User: What surface does this minibinder cover on its target, a DUF4913 domain-containing protein from Actinomycetes?
Target sequence: MTGPTMTDPTMTDHPRFGAGYDLDDFEDAAQAPCYGSVDAFVREYLRHMYKRRIDGRTRVWAARWWSYGEAISRLDALWRSWESLRQDPSTGMSVWWRDHADYHMPVLLDPDGVFFDSADDPANTNRRGDPLPYEPPPDGMFPDLR
Starting binder: DEAEEILEILKELMEYFADEIYATREALRKAKKSKNKEERKKLYEMYAFASDMLIALGFLIFKVEEEQ

Predicted starting complex, target first:
Amino acid sequence: MTGPTMTDPTMTDHPRFGAGYDLDDFEDAAQAPCYGSVDAFVREYLRHMYKRRIDGRTRVWAARWWSYGEAISRLDALWRSWESLRQDPSTGMSVWWRDHADYHMPVLLDPDGVFFDSADDPANTNRRGDPLPYEPPPDGMFPDLR
Amino acid sequence: DEAEEILEILKELMEYFADEIYATREALRKAKKSKNKEERKKLYEMYAFASDMLIALGFLIFKVEEEQ
């Protein structure tokens, strides 16, 4: 007897770092986000919370981060994971810093990484203690999803 | 003008997927009481796909406008 057999996708085996993640964490998409877009997240949260001196030599950054496809993708992942993890009051933010922010931000800040060509523009530097350089994207590029 | 036509289409697609975000968010809110894991999984996948599409469309609009 050999009827067709449908196997469940292995959705419960989502790749993840750290304990505590499960499929119920994705139900948090049912609520409007705290930041309406990745741009709002970068502008209002990340650039103020992840301060590093950007000298164009040991660290690079682009005020126009939205002009780099890899940067958009990584920062969107940081925003969406932040929106999910902030709702776990016990370990969510610890996991977000350890697994997401501290992984992606050093990659973006690497002088040989995606922002390598940003080093000579003074708009892409800052002083110690300043927020990361920032310039707003074109209108409509990141719609407000709140 | 081909660029203007492309931009119009991309912006219409952005509106479509933004509407899909709102629709799937509402559906997920209603399905929070449901024990049907497959329904909730499908809704999350729809939400994630629409989110990915908005990012891709925003970047495409930027690239088209940059070339003007």

Advisor: Its two helices cover the target's acidic stretch around Glu27, a face running from Trp66 to Arg80, and the tail from Met141 to Arg146. All structures and outcomes here are model predictions, untested by experiment.

User: Is there any binding benefit from Tyr47Gln/Ile55Leu/Gly58Ala? Binder Tyr47 rests on target Ala29, Ile55 on target Ile72, Asp76 and Phe142, and Gly58 grazes target Met141.

Advisor: None; it's a predicted liability. Gln47 hydrogen-bonds to the target's Ala29 backbone and Ala58 meets its Met141 and Phe142, but Leu55 loses Phe142. Binder Asp52 also loses its salt bridge to target Arg80, which may contribute. The starting design remains the template, the best so far.

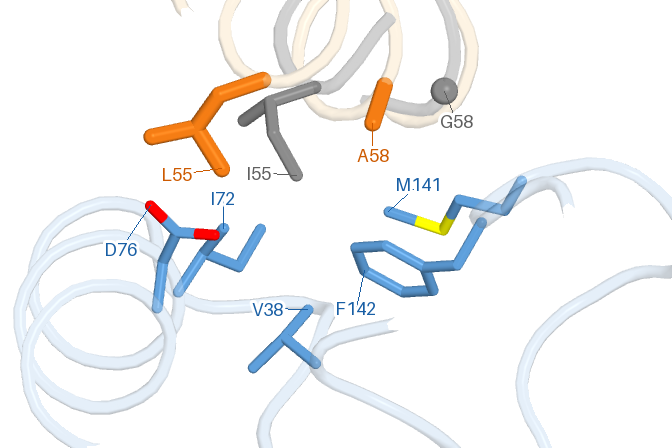
Ile55Leu and Gly58Ala near target Ile72, Met141 and Phe142, with old side chains gray, new ones orange and target residues blue. In every panel, a dashed line is a polar contact in that particular model; the text follows the consensus of the predictions, so the two can differ.

User: What happens to binding with Arg40Glu/Lys41Arg/Glu65Asn? Arg40 brushes target Asp24, Lys41 has no steady partner, and Glu65 skims target Pro138.

Advisor: It likely goes down, so the template stays. Glu40 lies against target Phe26, Arg41 grazes it, and Asn65 makes no lasting contact. These small changes don't explain the drop.

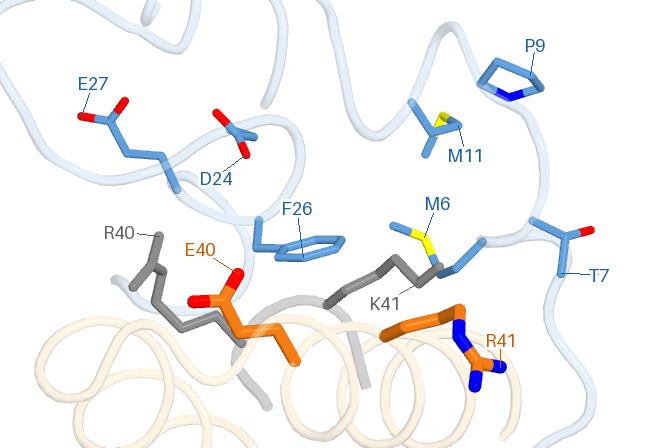
Lys41Arg and Arg40Glu near target Asp24, Phe26 and Glu27.

User: Determine whether binding rises after Lys32Val/Lys41Arg/Tyr44Lys. Lys32 just reaches target Glu27, and Lys41 is free. Tyr44 contacts target Phe26, Glu27 and Ala29, hydrogen-bonding to the first two backbones.

Advisor: Yes, it's predicted to rise, and this becomes the template. Val32 sits against target Asp25 and Glu27, Lys44 forms a salt bridge with Glu27, and Arg41 stays free. Binder Arg29 gains a backbone hydrogen bond to target Ala30. A positive charge plausibly suits this acidic stretch, though no edit is isolated.

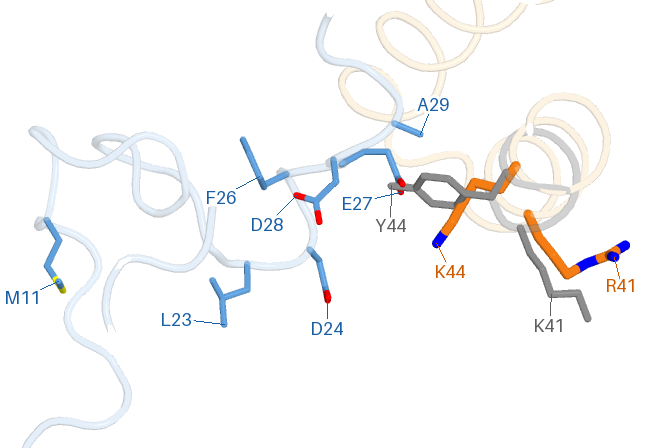
Tyr44Lys and Lys41Arg near target Asp24, Phe26 and Glu27.

User: True or false: Tyr22Phe/Lys37Asn/Leu54Tyr would favor binding. Tyr22 hydrogen-bonds to the target's Asp144 backbone and touches its Leu145 and Arg146. Lys37 pairs with target Asp24, and Leu54 meets target Leu145.

Advisor: False; it's predicted to disfavor binding strongly. No reliable bound arrangement emerges, so there are no contacts to explain the loss. The template stays.

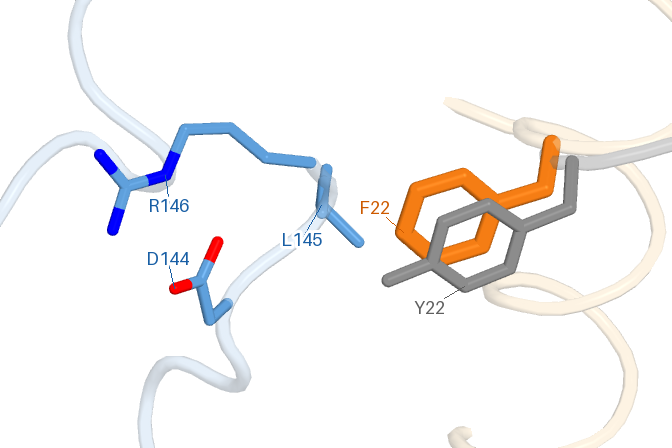
Tyr22Phe beside target Asp144, Leu145 and Arg146.

User: Any benefit from Arg25Thr/Leu28Val/Val32Asn? Arg25 lies on target Ala30 and Ala32 and hydrogen-bonds to the target's Leu145 backbone. Leu28 covers target Ala29 and Ala30, and Val32 target Asp25 and Glu27.

Advisor: None; it's a large predicted liability. The binder shifts: Thr25 only grazes target Leu23 and Leu145, Val28 moves to Leu23 and Glu27, and Asn32 keeps just Glu27. Shorter side chains probably cannot span the target's alanines and tail.

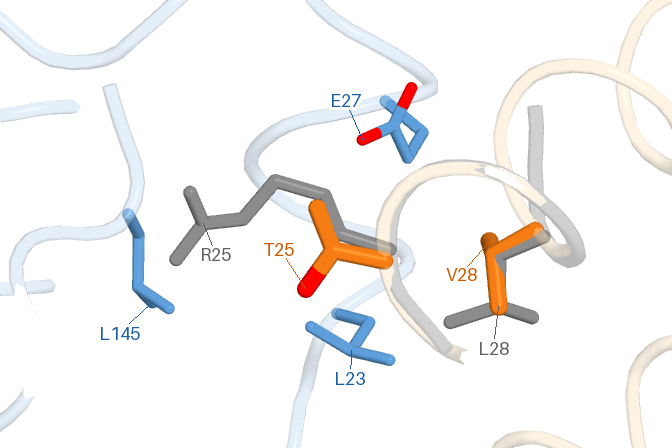
Arg25Thr and Leu28Val near target Leu23, Glu27 and Leu145, with the old binder laid onto the new pose.

User: What happens with Tyr22Phe/Tyr47Gln/Ser51His? Tyr22 holds the target's Asp144 to Arg146, while Tyr47 and Ser51 lightly touch target Ala29 and Arg80, respectively.

Advisor: Binding likely goes up, making this the template. Phe22 keeps target Leu145 and Arg146 without the hydrogen bond, and Gln47 bonds to the target's Ala29 backbone. His51 hydrogen-bonds to target Asp76 and rests against Trp79 and Arg80. Its polar ring plausibly suits that charged and aromatic patch, though the edits share the credit.

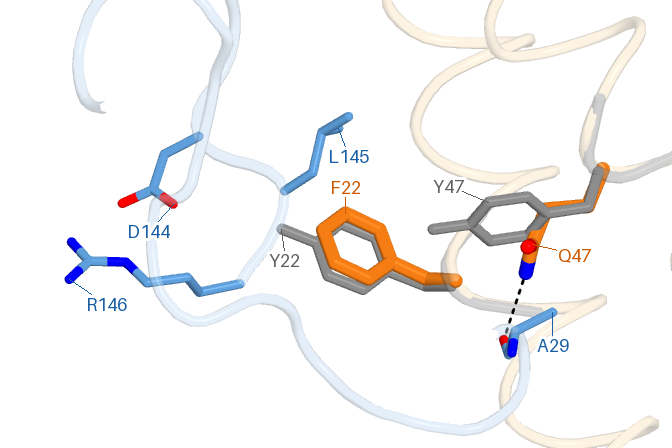
Tyr22Phe and Tyr47Gln near target Ala29, Leu145 and Arg146.

User: Does binding rise after Glu2Met/Glu39Leu/Arg40Lys? Neither glutamate has a steady target contact. Arg40 now bonds to the target's Asp24 and Phe26 backbones and pairs with its Glu27.

Advisor: No, predicted binding stays flat, and the template is unchanged. Met2 and Leu39 remain off the interface. Lys40 forms a salt bridge with target Asp24 instead, so one charge pair may simply replace another.

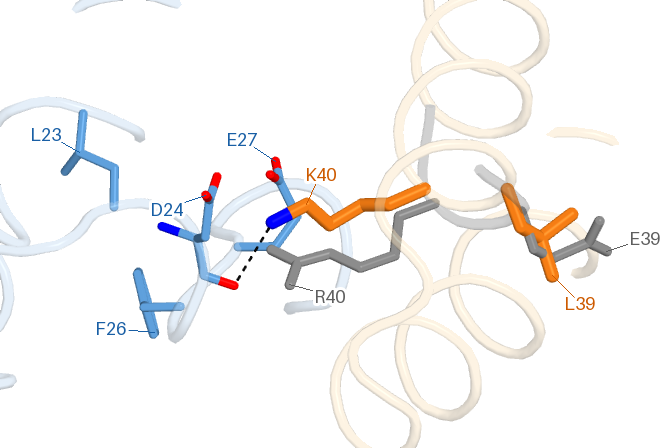
Arg40Lys and Glu39Leu near target Asp24, Phe26 and Glu27.

User: True or false: Lys37Asn/Arg40Lys/Ala48Asp would favor binding. Lys37 pairs with target Asp24, Arg40 holds target Asp24, Phe26 and Glu27, and Ala48 brushes target Arg80.

Advisor: False; modelled binding is about the same, so the template stands. Asp48 gains a salt bridge to target Arg80, but Asn37 loses contact, Lys40 meets only target Phe26, and binder Lys44 leaves Glu27. The gain may offset the losses.

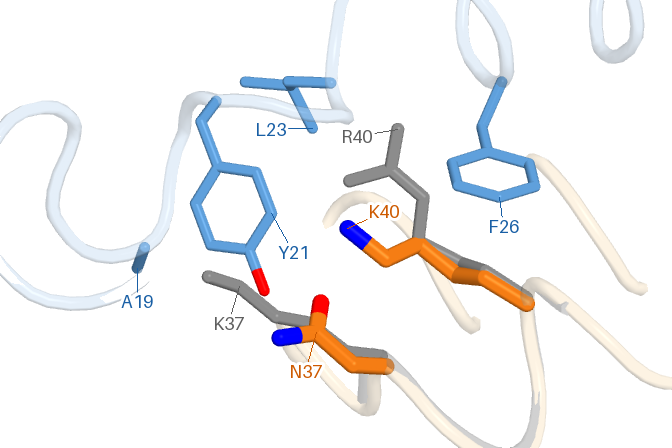
Arg40Lys and Lys37Asn near target Leu23 and Phe26, with the old binder laid onto the new pose.

User: Any benefit from Lys35Gly/Met46Glu/Leu54Tyr? Lys35, in the binder's loop, pairs with target Asp25. Met46 has no steady partner, and Leu54 touches target Leu145.

Advisor: No predicted benefit, no harm, and no new template. Tyr54 spreads over target Phe142, Pro143 and Leu145, bonding to the Pro143 backbone, while Gly35 and Glu46 make no stable contact. The tail appears to accommodate a ring, perhaps compensating for the lost salt bridge.

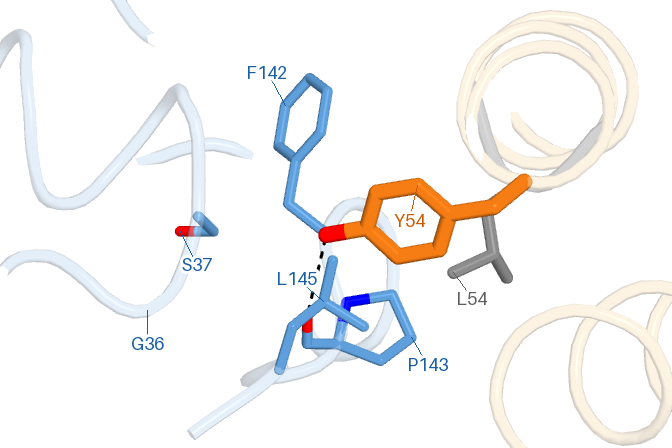
Leu54Tyr beside target Phe142, Pro143 and Leu145.

User: What happens with Ala18Gly/Leu54Gly/Ile55Leu? Ala18 grazes target Leu145, Leu54 rests on it, and Ile55 contacts target Asp76 and Phe142.

Advisor: Binding likely stays put, as does the template. Both glycines lose contact, while Leu55 keeps both partners and adds target Ile72. Leu54 seems dispensable here, perhaps because binder Ile21 and Phe22 also cover target Leu145.

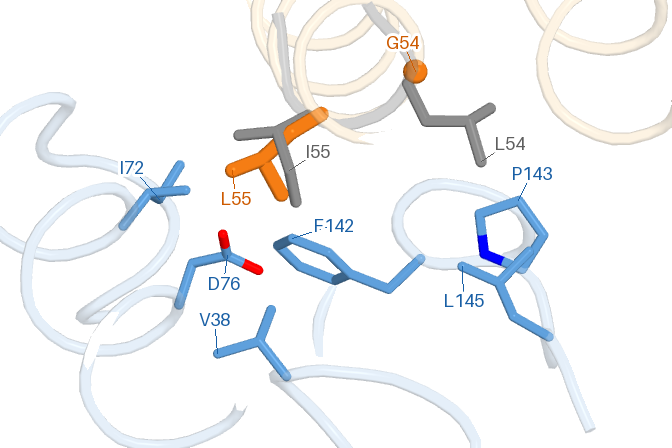
Ile55Leu and Leu54Gly near target Ile72, Asp76, Phe142 and Leu145.

User: Determine whether binding rises after Arg40Ile/Gly58Ile/Phe62Tyr. Arg40 engages the target's acidic stretch, Gly58 skims its Met141, and Phe62 lies on its Trp66, Ser67 and Met141.

Advisor: No, it's computed to stay flat, so nothing carries forward. Ile40 merely brushes target Phe26, Ile58 covers target Met141 through Pro143, and Tyr62 keeps the same partners. Added nonpolar contact may balance the lost polar bonds.

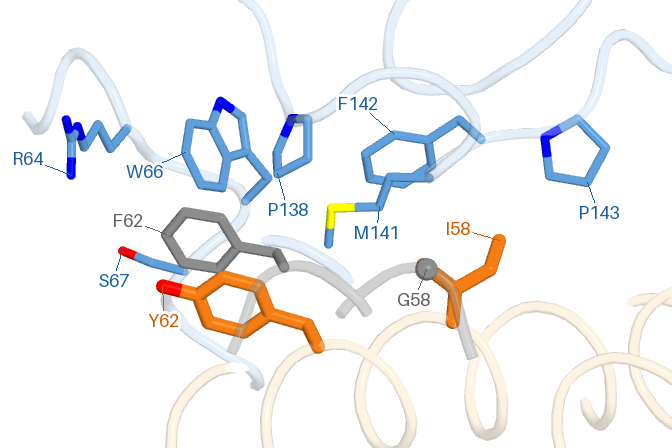
Phe62Tyr and Gly58Ile near target Trp66, Ser67, Met141 and Phe142.

User: True or false: Phe22Leu/Arg25Gln/Arg40Tyr would favor binding. Phe22 covers target Leu145 and Arg146, Arg25 links target Ala30 through Ala32 with Leu145, and Arg40 pairs with target Glu27.

Advisor: False; it's expected to disfavor binding, so the template holds. Leu22 keeps only target Leu145, and Tyr40 rests on target Phe26 and Ala29. Gln25 bonds to the target's backbone from Ala29 to Gln31 but releases Leu145. A looser hold on the tail may be the cost.

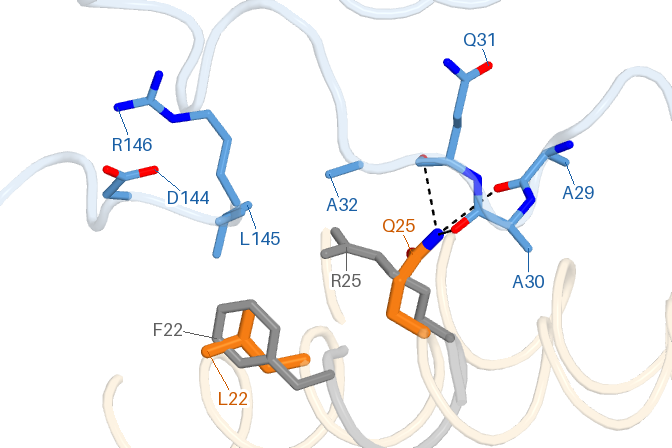
Arg25Gln and Phe22Leu near target Ala30, Gln31, Leu145 and Arg146.

User: Any benefit from Arg29Thr/Arg40His/Ile55Gly? Arg29 bonds to the target's Ala30 backbone, Arg40 holds its acidic stretch, and Ile55 meets its Asp76 and Phe142.

Advisor: None; the predicted loss is large. Thr29, His40 and Gly55 only graze target Ala30, Ala29 and Ile72, respectively. Since position 40 tolerates other replacements, the missing bulk at 55 or hydrogen bond at 29 is the likelier cause.

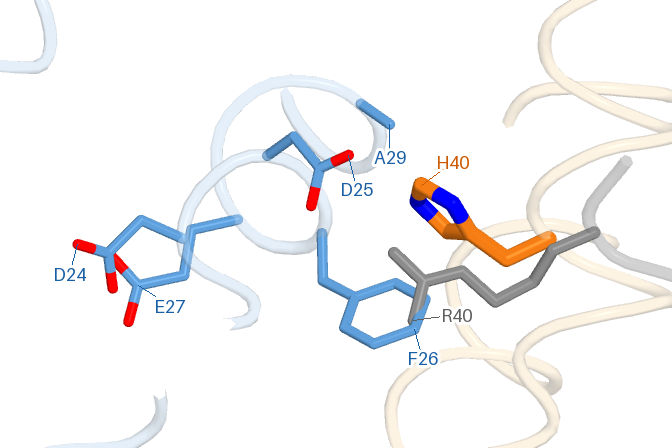
Arg40His near target Asp24, Glu27 and Ala29.

User: What happens with Ile21Val/Arg29Gln/Arg40Glu? Ile21 touches target Leu145, Arg29 bonds to target Ala30, and Arg40 pairs with target Glu27.

Advisor: Binding likely stays put, leaving the template as is. Val21 and Gln29 preserve those contacts, while Glu40 has no steady partner. This suggests that the hydrogen bond at 29 needs no charge and that Arg40 is expendable.

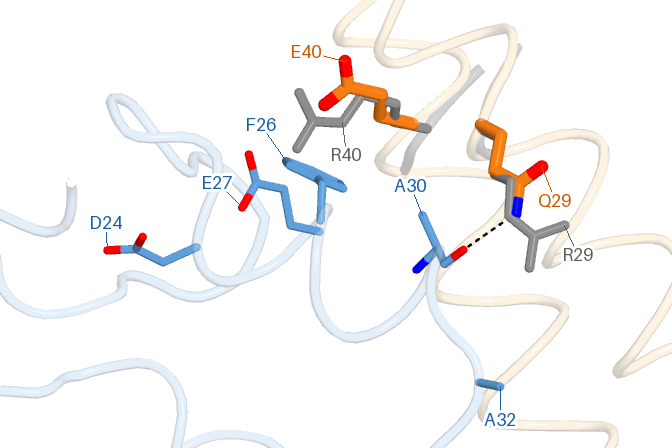
Arg40Glu and Arg29Gln near target Asp24, Glu27 and Ala30.

User: Does binding rise after Lys37Tyr/Phe59Tyr/Phe62Leu? Lys37 pairs with target Asp24. Phe59 contacts target Ser67 through Gly69, Ile72 and Met141, and Phe62 target Trp66, Ser67 and Met141.

Advisor: No, it's predicted to fall sharply. Tyr37 loses contact, Tyr59 retains only target Gly69 and Ile72, and Leu62 trades target Ser67 for Pro138. An earlier candidate tolerates losing Lys37, so disturbed aromatic packing is the likelier reason, perhaps because the added hydroxyl fits poorly.

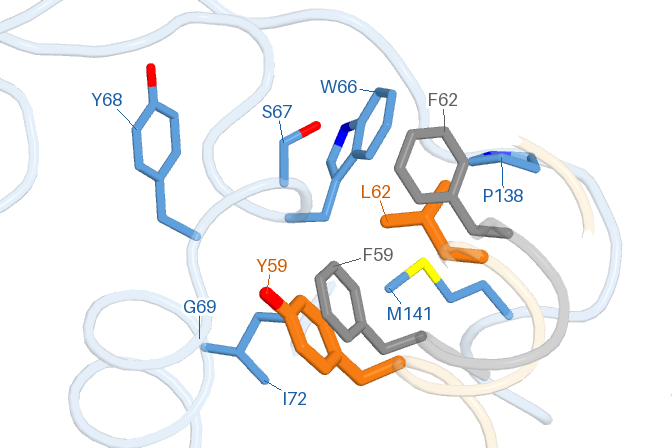
Phe59Tyr and Phe62Leu near target Trp66, Ser67, Gly69, Ile72 and Met141.

User: True or false: Arg25Lys/Lys44Gly/Ala48Pro would favor binding. Arg25 spans target Ala30 through Ala32 and Leu145, Lys44 pairs with target Glu27, and Ala48 brushes target Arg80.

Advisor: False; modelled binding is far weaker. Lys25 keeps only the backbone bond to target Leu145, Gly44 loses contact, and Pro48 still grazes target Arg80. Besides the lost contacts, glycine and proline may destabilize the binder's second helix.

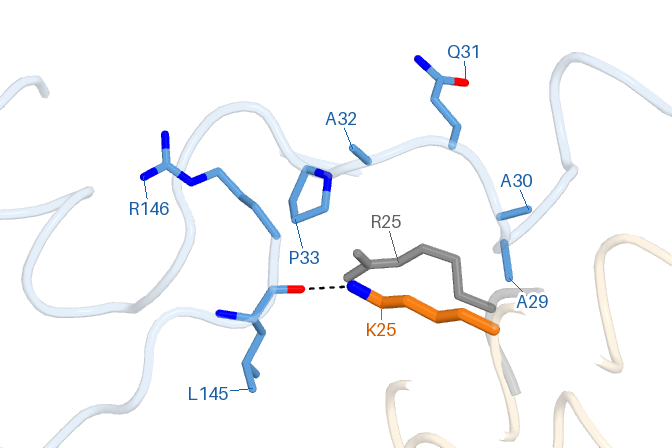
Arg25Lys near target Ala30, Gln31, Ala32 and Leu145.

User: Which design is best overall?

Advisor: The one carrying Lys32Val/Lys41Arg/Tyr44Lys and Tyr22Phe/Tyr47Gln/Ser51His. It is predicted to bind far better than the start, with a confidently modelled interface.
Final binder: DEAEEILEILKELMEYFADEIFATREALRKAVKSKNKEERRKLKEMQAFAHDMLIALGFLIFKVEEEQ

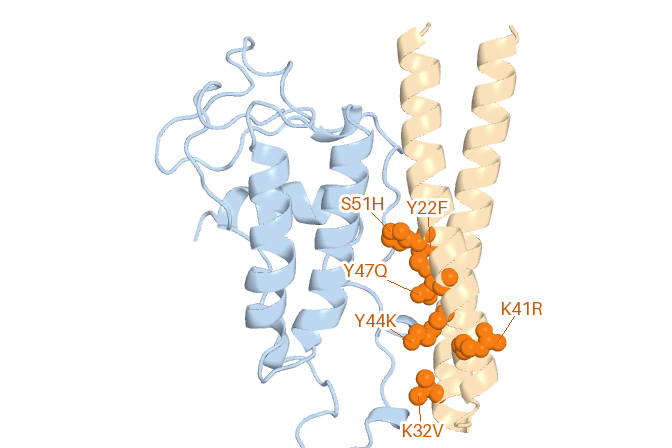
The final complex, with the target pale blue, the binder pale orange and side chains that differ from the start as orange spheres.

User: What does this target want from a binder?

Advisor: The predictions favor Arg25 linking the target's Ala30 region to its tail, flanked by nonpolar Leu28 and aromatic Phe22. On the binder's second helix, they favor isoleucine or leucine at 55, phenylalanine at 59 and an aromatic ring at 62, against the target's Trp66 to Asp76 face, Met141 and Phe142.

Val32 and Lys44 appear to suit the target's acidic stretch, hydrogen-bond donors at 29 and 47 its Ala30 and Ala29 backbone, and His51 its Asp76, Trp79 and Arg80. Binder positions 37, 40 and 54 look more permissive.

Because the edits come in groups, each preference is an inference. The predictions argue against replacing Arg25, stripping the side chain from 55, changing Phe59 and Phe62 together, and putting glycine at 44 with proline at 48.